User: The site on this GreA/GreB family elongation factor from Flavobacteriaceae mixes greasy side chains with polar loops. How can a minibinder cover the former while satisfying the hydrogen-bonding groups of the latter?

Target: MEKIKLIIEKNELEVLKDLVKNSNYFNDNVLKQSVKELLEEFKDSQVLTQEEMPEDAVRLNSRVTVHLGNGWSNTFKIVHPKDSNIKQNLFSILSPMGFALYGHRKGDVFTWKFPAGPQTITVTEVENSEVVPQ

Starting binder: SKLLKELIKIGKKIFRIIKRIIDVGDDKDPESKKEFRKAVKELKKAVKRFRKVAKKALKEDPGKRKETRKVIKEVDIGLTFLFSKFHLDSIYQ

The predicted pose of the binder on its target:
């Protein structure tokens, strides 16, 4: 599969590190290890300041629209686990979809392993901030 | 078609189990966790049977292949919704 260079905002990287330290957010060691491995993949050049972050990057509190190869589509917000609410489409960053999308950008196409097998994910929209008219 | 009817029946069962999982999936009390595990176990069994019947229907009932694929897609989309929210690695073991 194609390798996509992921990006992360410097303070959000610290949030992820803190999540790994807090066992209450992990039901098993497999997910915890996956997050640790992701954290180790970020090189210094991939850790950006708030000012450097692209507007189309998937971040904490991004509203993201995705299309999967099987026809499933959804728009949801990626949030800290403490703010998760499935009925309001607030997906924890530790959920399968939240984890798969984090650090990607609008337009990315990549493969993620779901229980039924690999799925192609297309990130069609990312909304990170509200533009306030002046 | 007998195979297509069987597939639809299993599909309906899968959707009922998905609803049970979503209804209790956020709750942390021991009883809800037990129901979650029970429903996931039932889902695994239903999905396994669904896949077997689907494979047989596609092979043995080619005249109904389009309808069979539609049922498979509908169930797959329902399961994708569930898998997007919960780590259910055991469903396809």
């Amino acid at each position: 599969m194609e390798k996509i260079k992921l990006i992360i905002e410097k303070n959000e990287l610290e949030v992820l590190k803190d999540l790994v330290k807090n066992s209450n957010y992990f039901n098993d060691n497999v997910l915890k290890q996956s997050v640790k491995e992701l954290l180790e993949e970020f090189k210094d050049s991939q850790v950006l300041t708030q000012e450097e972050m692209p507007e189309d990057a998937v971040r904490l509190n991004s509203r993201v629209t995705v299309h999967l190869g099987n026809g499933w589509s959804n728009t949801f917000k990626i949030v800290h686990p403490k703010d998760s609410n499935i009925k309001q489409n607030l997906f924890s960053i530790l959920s399968p979809m939240g984890f798969a999308l984090y650090g990607h950008r609008k337009g990315d196409v990549f493969t993620w392993k779901f229980p039924a097998g690999p799925q192609t994910i297309t990130v069609t929209e990312v909304e990170n901030s509200e533009v306030v008219p002046q | 078609s007998k195979l297509l009817k069987e597939l639809i029946k299993i599909g309906k069962k899968i959707f009922r189990i998905i609803k049970r999982i979503i209804d209790v999936g956020d709750d942390k009390d021991p009883e809800s966790k037990k129901e979650f595990r029970k429903a996931v176990k039932e889902l695994k069994k239903a999905v396994k049977r669904f896949r077997k019947v689907a494979k047989k229907a596609l092979k043995e009932d080619p005249g109904k292949r389009k309808e069979t694929r539609k049922v498979i897609k509908e169930v797959d989309i329902g399961l994708t919704f569930l898998f997007s929210k919960f780590h259910l690695d055991s469903i396809y073991q």

Model: Every structure and binding outcome here is a prediction from a modeled interface, not a measurement. The binder mainly uses its third helix and the following loop. Its Thr80, Phe81 and Ser84 gather around target Trp72, while Asp26, Lys85 and Phe86 meet target Ile86. I mark target residues as such and compare each design with the best design so far.

User: What happens to binding with Asp26 to Tyr and Ser84 to Val?

Model: It likely drops sharply. Asp26 rests on target Ile86, and Ser84 fits against target Trp72 and Met97, sharing a backbone hydrogen bond with the methionine. Branched valine may crowd that close approach, but the variant has no reliable pose to show it.

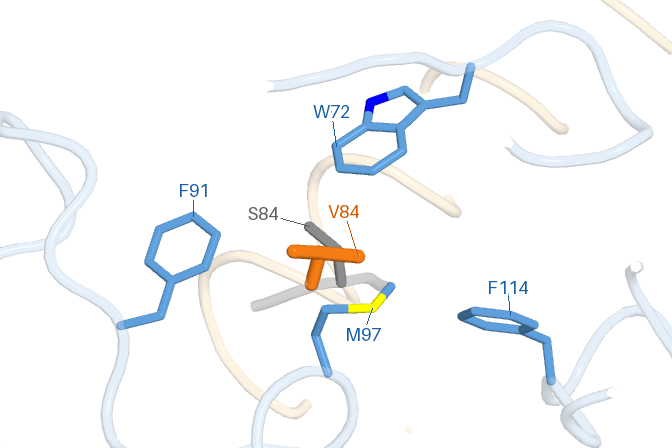
Ser84 to Val near target Trp72 and Met97, with the old side chain gray, the new one orange and target residues blue. These views use one predicted model apiece and draw its polar contacts as dashes; the discussion ignores those that don't recur across predictions.

User: Is Asp26 to Trp with Ile77 to Thr expected to enhance or reduce affinity?

Model: It is expected to reduce it. Ile77 only grazes target Asn70 and Trp72. Threonine makes that helix position more polar, while tryptophan adds bulk to the loop beside target Ile86. Where either settles is uncertain.

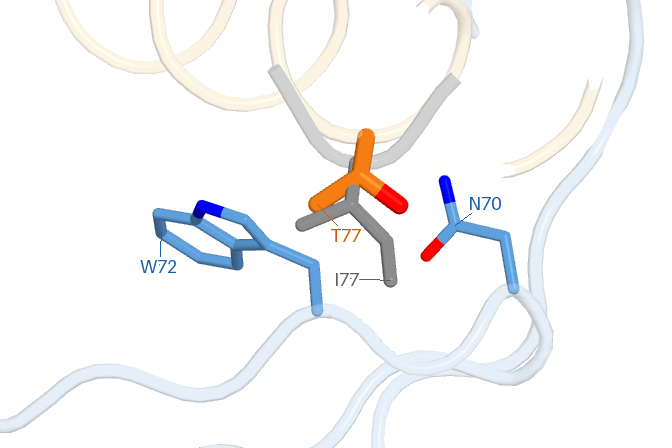
Ile77 to Thr near target Asn70 and Trp72.

User: Explain what Phe83 to Tyr and Tyr92 to Met do to binding.

Model: They are predicted to impair it. Phe83 lies against target Phe114 and Pro115, and Tyr92 against target Pro115 and Ala116. The new contacts are unresolved, but flat rings suit proline, and flexible methionine may cover it less well.

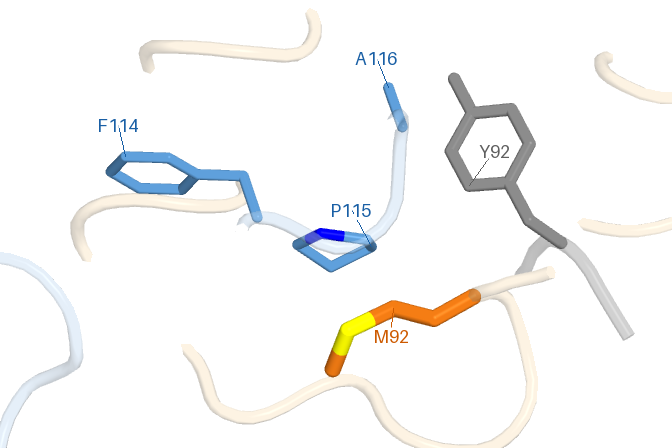
Tyr92 to Met, overlaid on the earlier pose, near target Pro115 and Ala116.

User: Does the design with Phe81 to Gln and Phe83 to Met hold on more tightly?

Model: Seemingly not; its predicted grip loosens. The helix gives up the rings that meet target Trp72, Phe114 and Pro115. Lost aromatic packing is a plausible cause, though no dependable pose emerges.

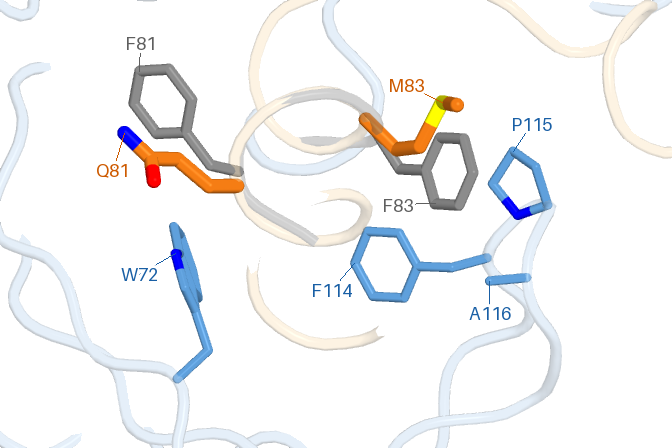
Phe81 to Gln and Phe83 to Met near target Trp72, Phe114 and Pro115.

User: Is binding preserved with Asp76 to Tyr and Thr80 to Phe?

Model: Yes, predicted binding is essentially preserved, but in a different pose. Both original residues hydrogen-bond to target Asn70. Now Tyr76 bonds to target Asp28 and touches target Leu31 and Pro96, while Phe80 meets target Phe76, Phe91 and Met97. The new packing may offset the lost bonds, but the starting design remains the best so far.

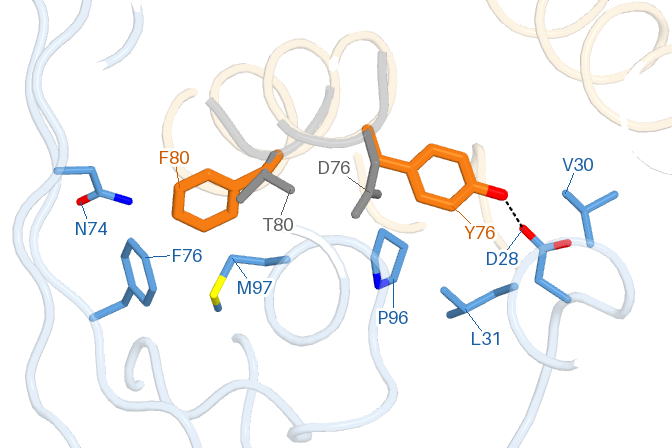
Asp76 to Tyr and Thr80 to Phe near target Asp28, Leu31 and Met97, with the old binder overlaid on the new pose.

User: What happens with Ser84 to Asn and Tyr92 to Glu?

Model: Binding likely falls steeply, and the binder's placement becomes unclear. Asparagine is polar like serine but needs more room beside target Trp72 and Met97. Glutamate puts a charge where a ring covers target Pro115 and Ala116. Either could hurt.

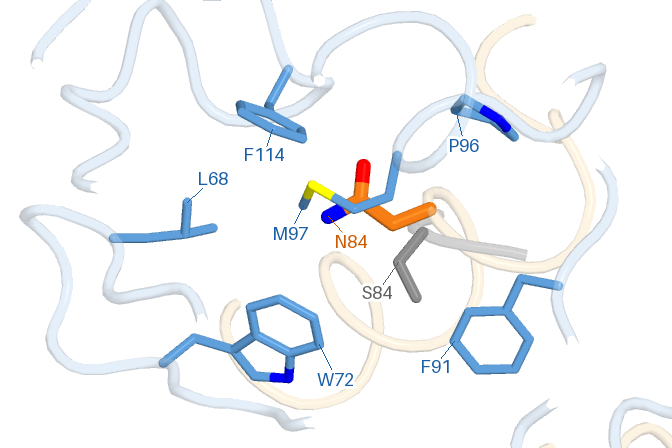
Ser84 to Asn near target Trp72 and Met97.

User: Should Thr80 to Leu with Ser84 to Val enhance or reduce affinity?

Model: A large reduction is expected. Thr80 both touches target Trp72 and hydrogen-bonds to target Asn70, a bond leucine's side chain cannot make. Valine again accompanies a heavy loss, though neither replacement is tested alone or reliably placed.

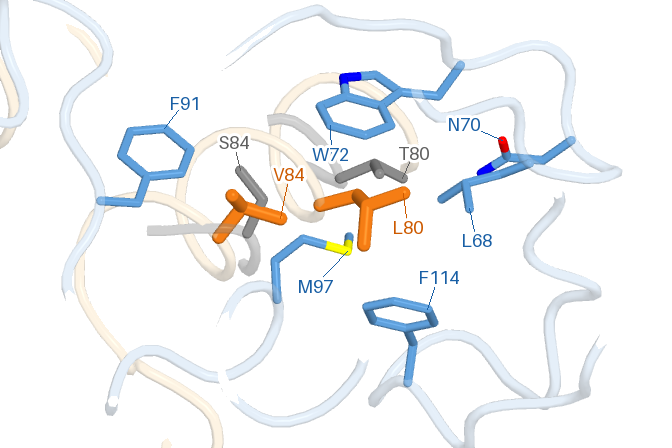
Thr80 to Leu and Ser84 to Val near target Asn70, Trp72 and Met97.

User: Explain the effect of Asp76 to Asn and His87 to Met.

Model: They severely impair predicted binding, leaving no clear pose. His87 nestles against target Leu31 and Pro96 and hydrogen-bonds to the backbone of target Leu94. Asparagine could still bond to target Asn70, so methionine's lack of ring nitrogens may be the greater problem.

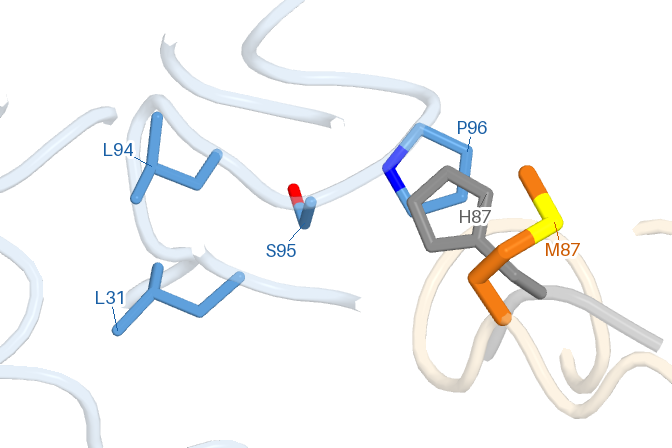
His87 to Met near target Leu31, Leu94 and Pro96.

User: Do Asp76 to Pro and Phe86 to Glu tighten the hold?

Model: Seemingly not; the modeled grip loosens greatly. Proline removes the group bonding to target Asn70 and may distort the helix, while glutamate is a poor partner for greasy target Ile86. Without a trustworthy pose, both explanations are inferences.

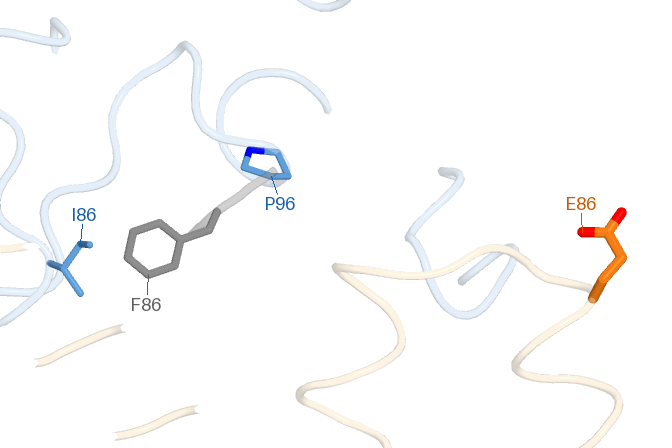
Phe86 to Glu, overlaid on the earlier pose, near target Ile86 and Pro96.

User: Does binding survive Phe81 to Leu and Ser84 to Leu?

Model: It is predicted to be reduced. Both original residues touch target Trp72. The leucines cannot be placed with confidence, but the result suggests that hydrophobicity alone does not satisfy this patch.

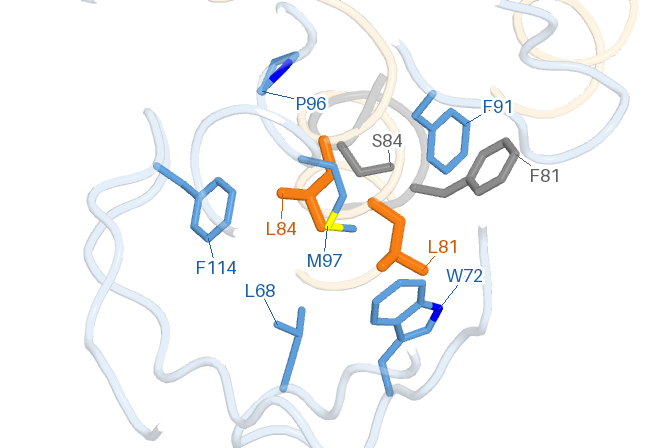
Phe81 to Leu and Ser84 to Leu near target Trp72 and Met97.

User: What happens with Thr80 to Ile and Lys85 to Arg?

Model: Binding likely goes down. Isoleucine keeps threonine's branching but lacks the hydroxyl for target Asn70. Lys85 leans on target Ile86 and Phe91, where arginine's broad charged tip may fit less well. The new arrangement is undetermined.

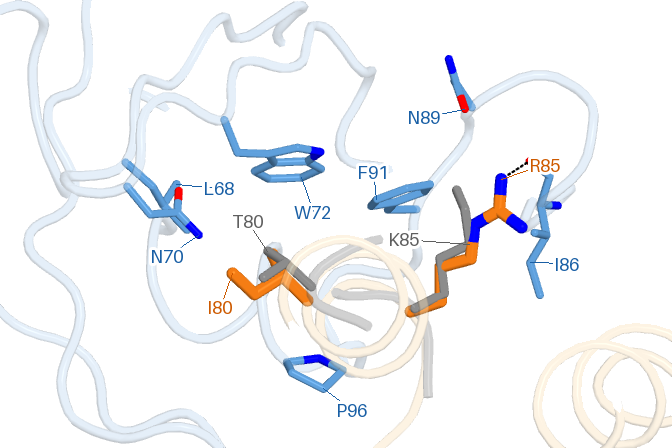
Thr80 to Ile and Lys85 to Arg near target Asn70, Ile86 and Phe91.

User: Is Ser84 to Phe with His87 to Met expected to be enhancing or reducing?

Model: Reducing, by the prediction, with no settled pose. A large ring replaces serine beside target Met97, and the histidine bonding to target Leu94 disappears. The loss is milder than in the Val84 designs, so size at position 84 cannot explain everything.

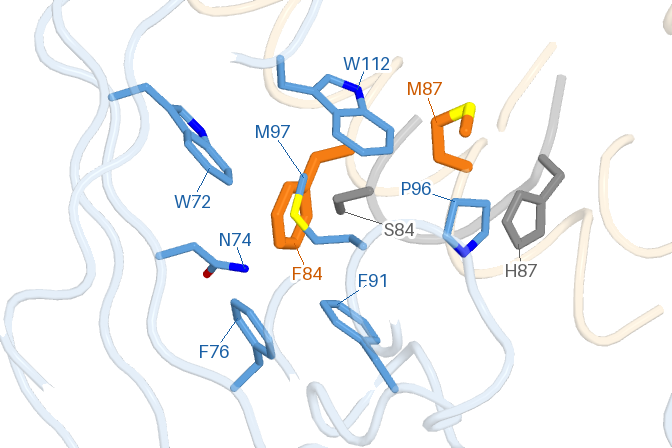
Ser84 to Phe and His87 to Met near target Trp72, Pro96 and Met97.

User: Explain what Phe81 to Trp and Phe86 to Val do.

Model: They greatly impair computed binding. Tryptophan may be too bulky against target Trp72, and valine too short to cover target Ile86 as phenylalanine does. The model is too uncertain to separate these possibilities.

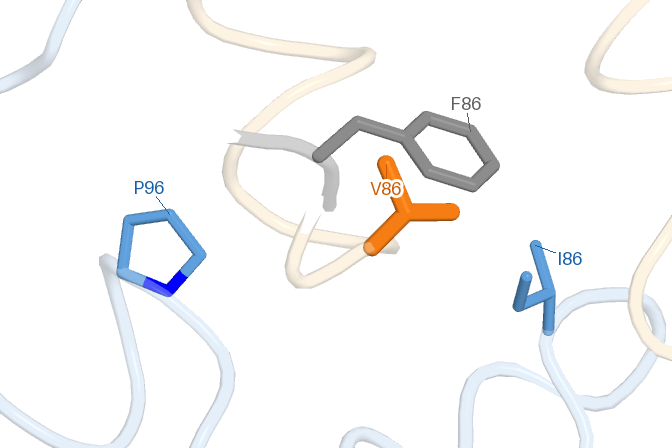
Phe86 to Val near target Ile86 and Pro96.

User: Is the hold tighter with Phe83 to Leu and His87 to Tyr?

Model: Seemingly not; the predicted grip weakens. Leucine offers no flat face to target Phe114 and Pro115, and tyrosine probably cannot reproduce histidine's bond to the backbone of target Leu94. Their own contacts remain unknown.

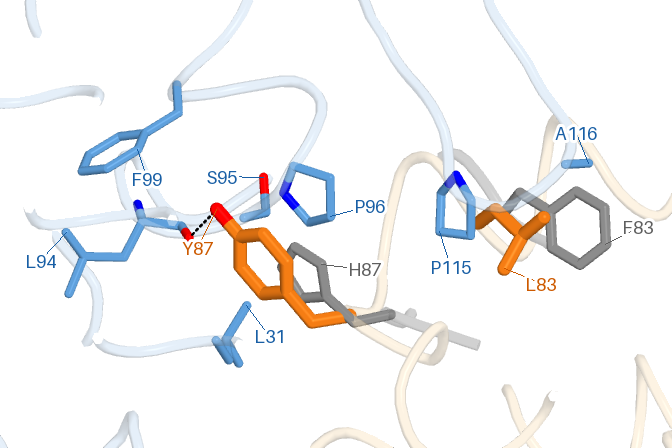
Phe83 to Leu and His87 to Tyr near target Leu94, Pro96 and Pro115.

User: Is binding preserved with Lys85 to Asp and Phe86 to Ile?

Model: No, it is predicted to fall a long way, without a credible pose. Both positions touch target Ile86. Aspartate reverses lysine's charge and lacks its long carbon chain, while isoleucine removes a ring, so nonpolar coverage probably suffers.

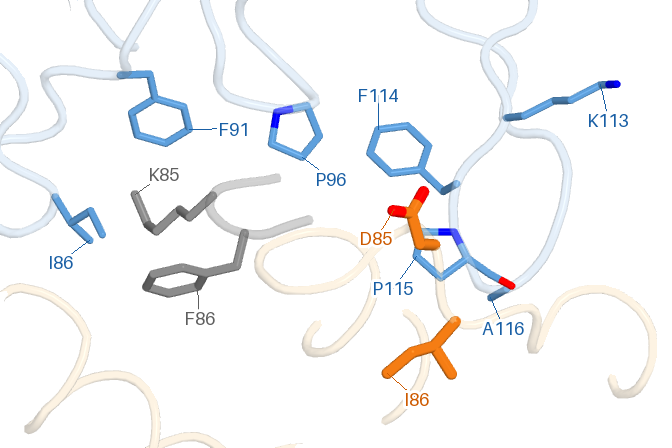
Lys85 to Asp and Phe86 to Ile, overlaid on the earlier pose, near target Ile86 and Phe91.

User: What happens with Lys41 to Arg and Phe81 to His?

Model: Binding likely goes up. His81 keeps a ring against target Trp72 and adds a hydrogen bond to it. Position 41, on the second helix, makes no lasting target contact before or after, so histidine is the likelier contributor, though it is not tested alone. Both replacements carry forward in the best design so far.

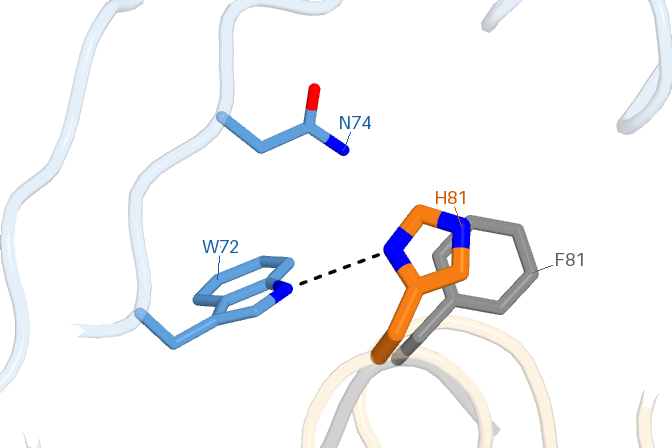
Phe81 to His near target Trp72 and Asn74.

User: Should Asp26 to Pro with Phe86 to Trp enhance or reduce affinity?

Model: It is expected to reduce it greatly. In the best design so far, both residues touch target Ile86, and Asp26 also hydrogen-bonds to its backbone. Proline may remove that bond and tryptophan may crowd the spot, though their positions are unresolved.

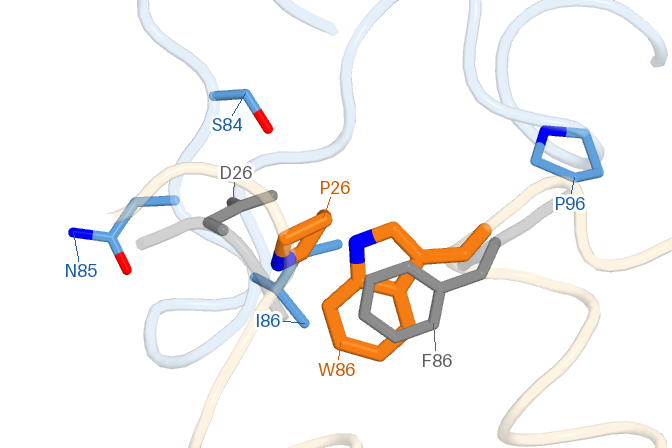
Asp26 to Pro and Phe86 to Trp, overlaid on the earlier pose, near target Asn85 and Ile86.

User: Explain the effect of Lys73 to Arg and His87 to Gly.

Model: They strongly impair predicted binding, and no firm pose remains. Lys73 merely brushes target Asn70. Glycine is the likelier cause, since it loosens the loop and removes the side chain that meets target Leu31, Leu94 and Pro96.

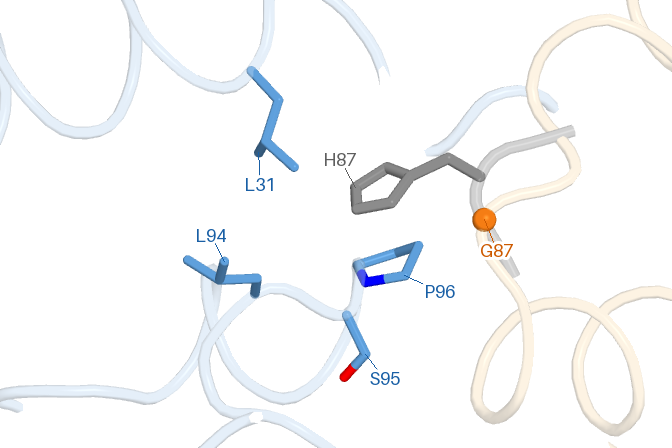
His87 to Gly near target Leu31, Leu94 and Pro96.

User: Does the design with Lys73 to Arg and Lys85 to Tyr hold on more tightly?

Model: Seemingly yes, and by a large predicted margin. Tyr85 keeps lysine's contacts with target Ile86 and Phe91 and spreads onto target Ser84 and Asn85. It also hydrogen-bonds to target Ser84 and the backbone of target Asn85 and Ile86. A ring tipped with a hydroxyl appears to suit this partly greasy, partly polar loop. Arg73 only skims target Asn70 and Gly71, though its share is not isolated.

Elsewhere, Ile22 gains contact with target Ile86, and Ile77 with target Gly71. Asp26 stops packing against target Ile86, and His81 loses its hydrogen bond to target Trp72. Both replacements are kept.

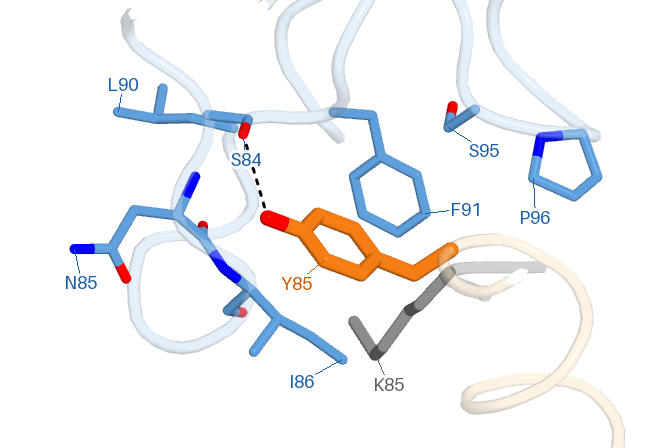
Lys85 to Tyr near target Ser84, Asn85, Ile86 and Phe91.

User: Which design is best overall, and what does this target want?

Model: The best combines Lys41 to Arg, Lys73 to Arg, Phe81 to His and Lys85 to Tyr. Its interface is confidently modeled, and its predicted binding far exceeds the starting design's.

Final binder: SKLLKELIKIGKKIFRIIKRIIDVGDDKDPESKKEFRKAVRELKKAVKRFRKVAKKALKEDPGKRKETRKVIREVDIGLTHLFSYFHLDSIYQ

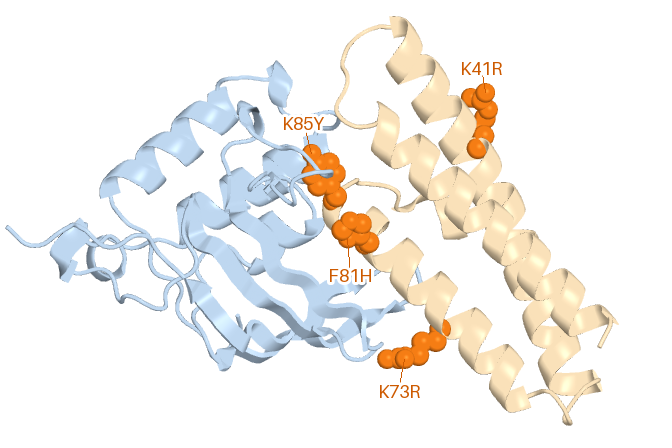
The final complex, with the target pale blue, the binder pale orange and side chains that differ from the start as orange spheres.

The predictions favor rings that combine packing with polar groups: tyrosine at 85 for the loop around target Ile86, histidine at 81 against target Trp72, and histidine at 87 for the backbone of target Leu94. They favor keeping small Ser84 beside target Met97, Asp76 and Thr80 as partners for target Asn70, Phe83 and Tyr92 around target Pro115, and Asp26 and Phe86 beside target Ile86.

They disfavor enlarging Ser84, replacing His87, putting acids at 85, 86 or 92, and placing proline at 26 or 76. Because the replacements come in pairs, each single-position preference remains an inference.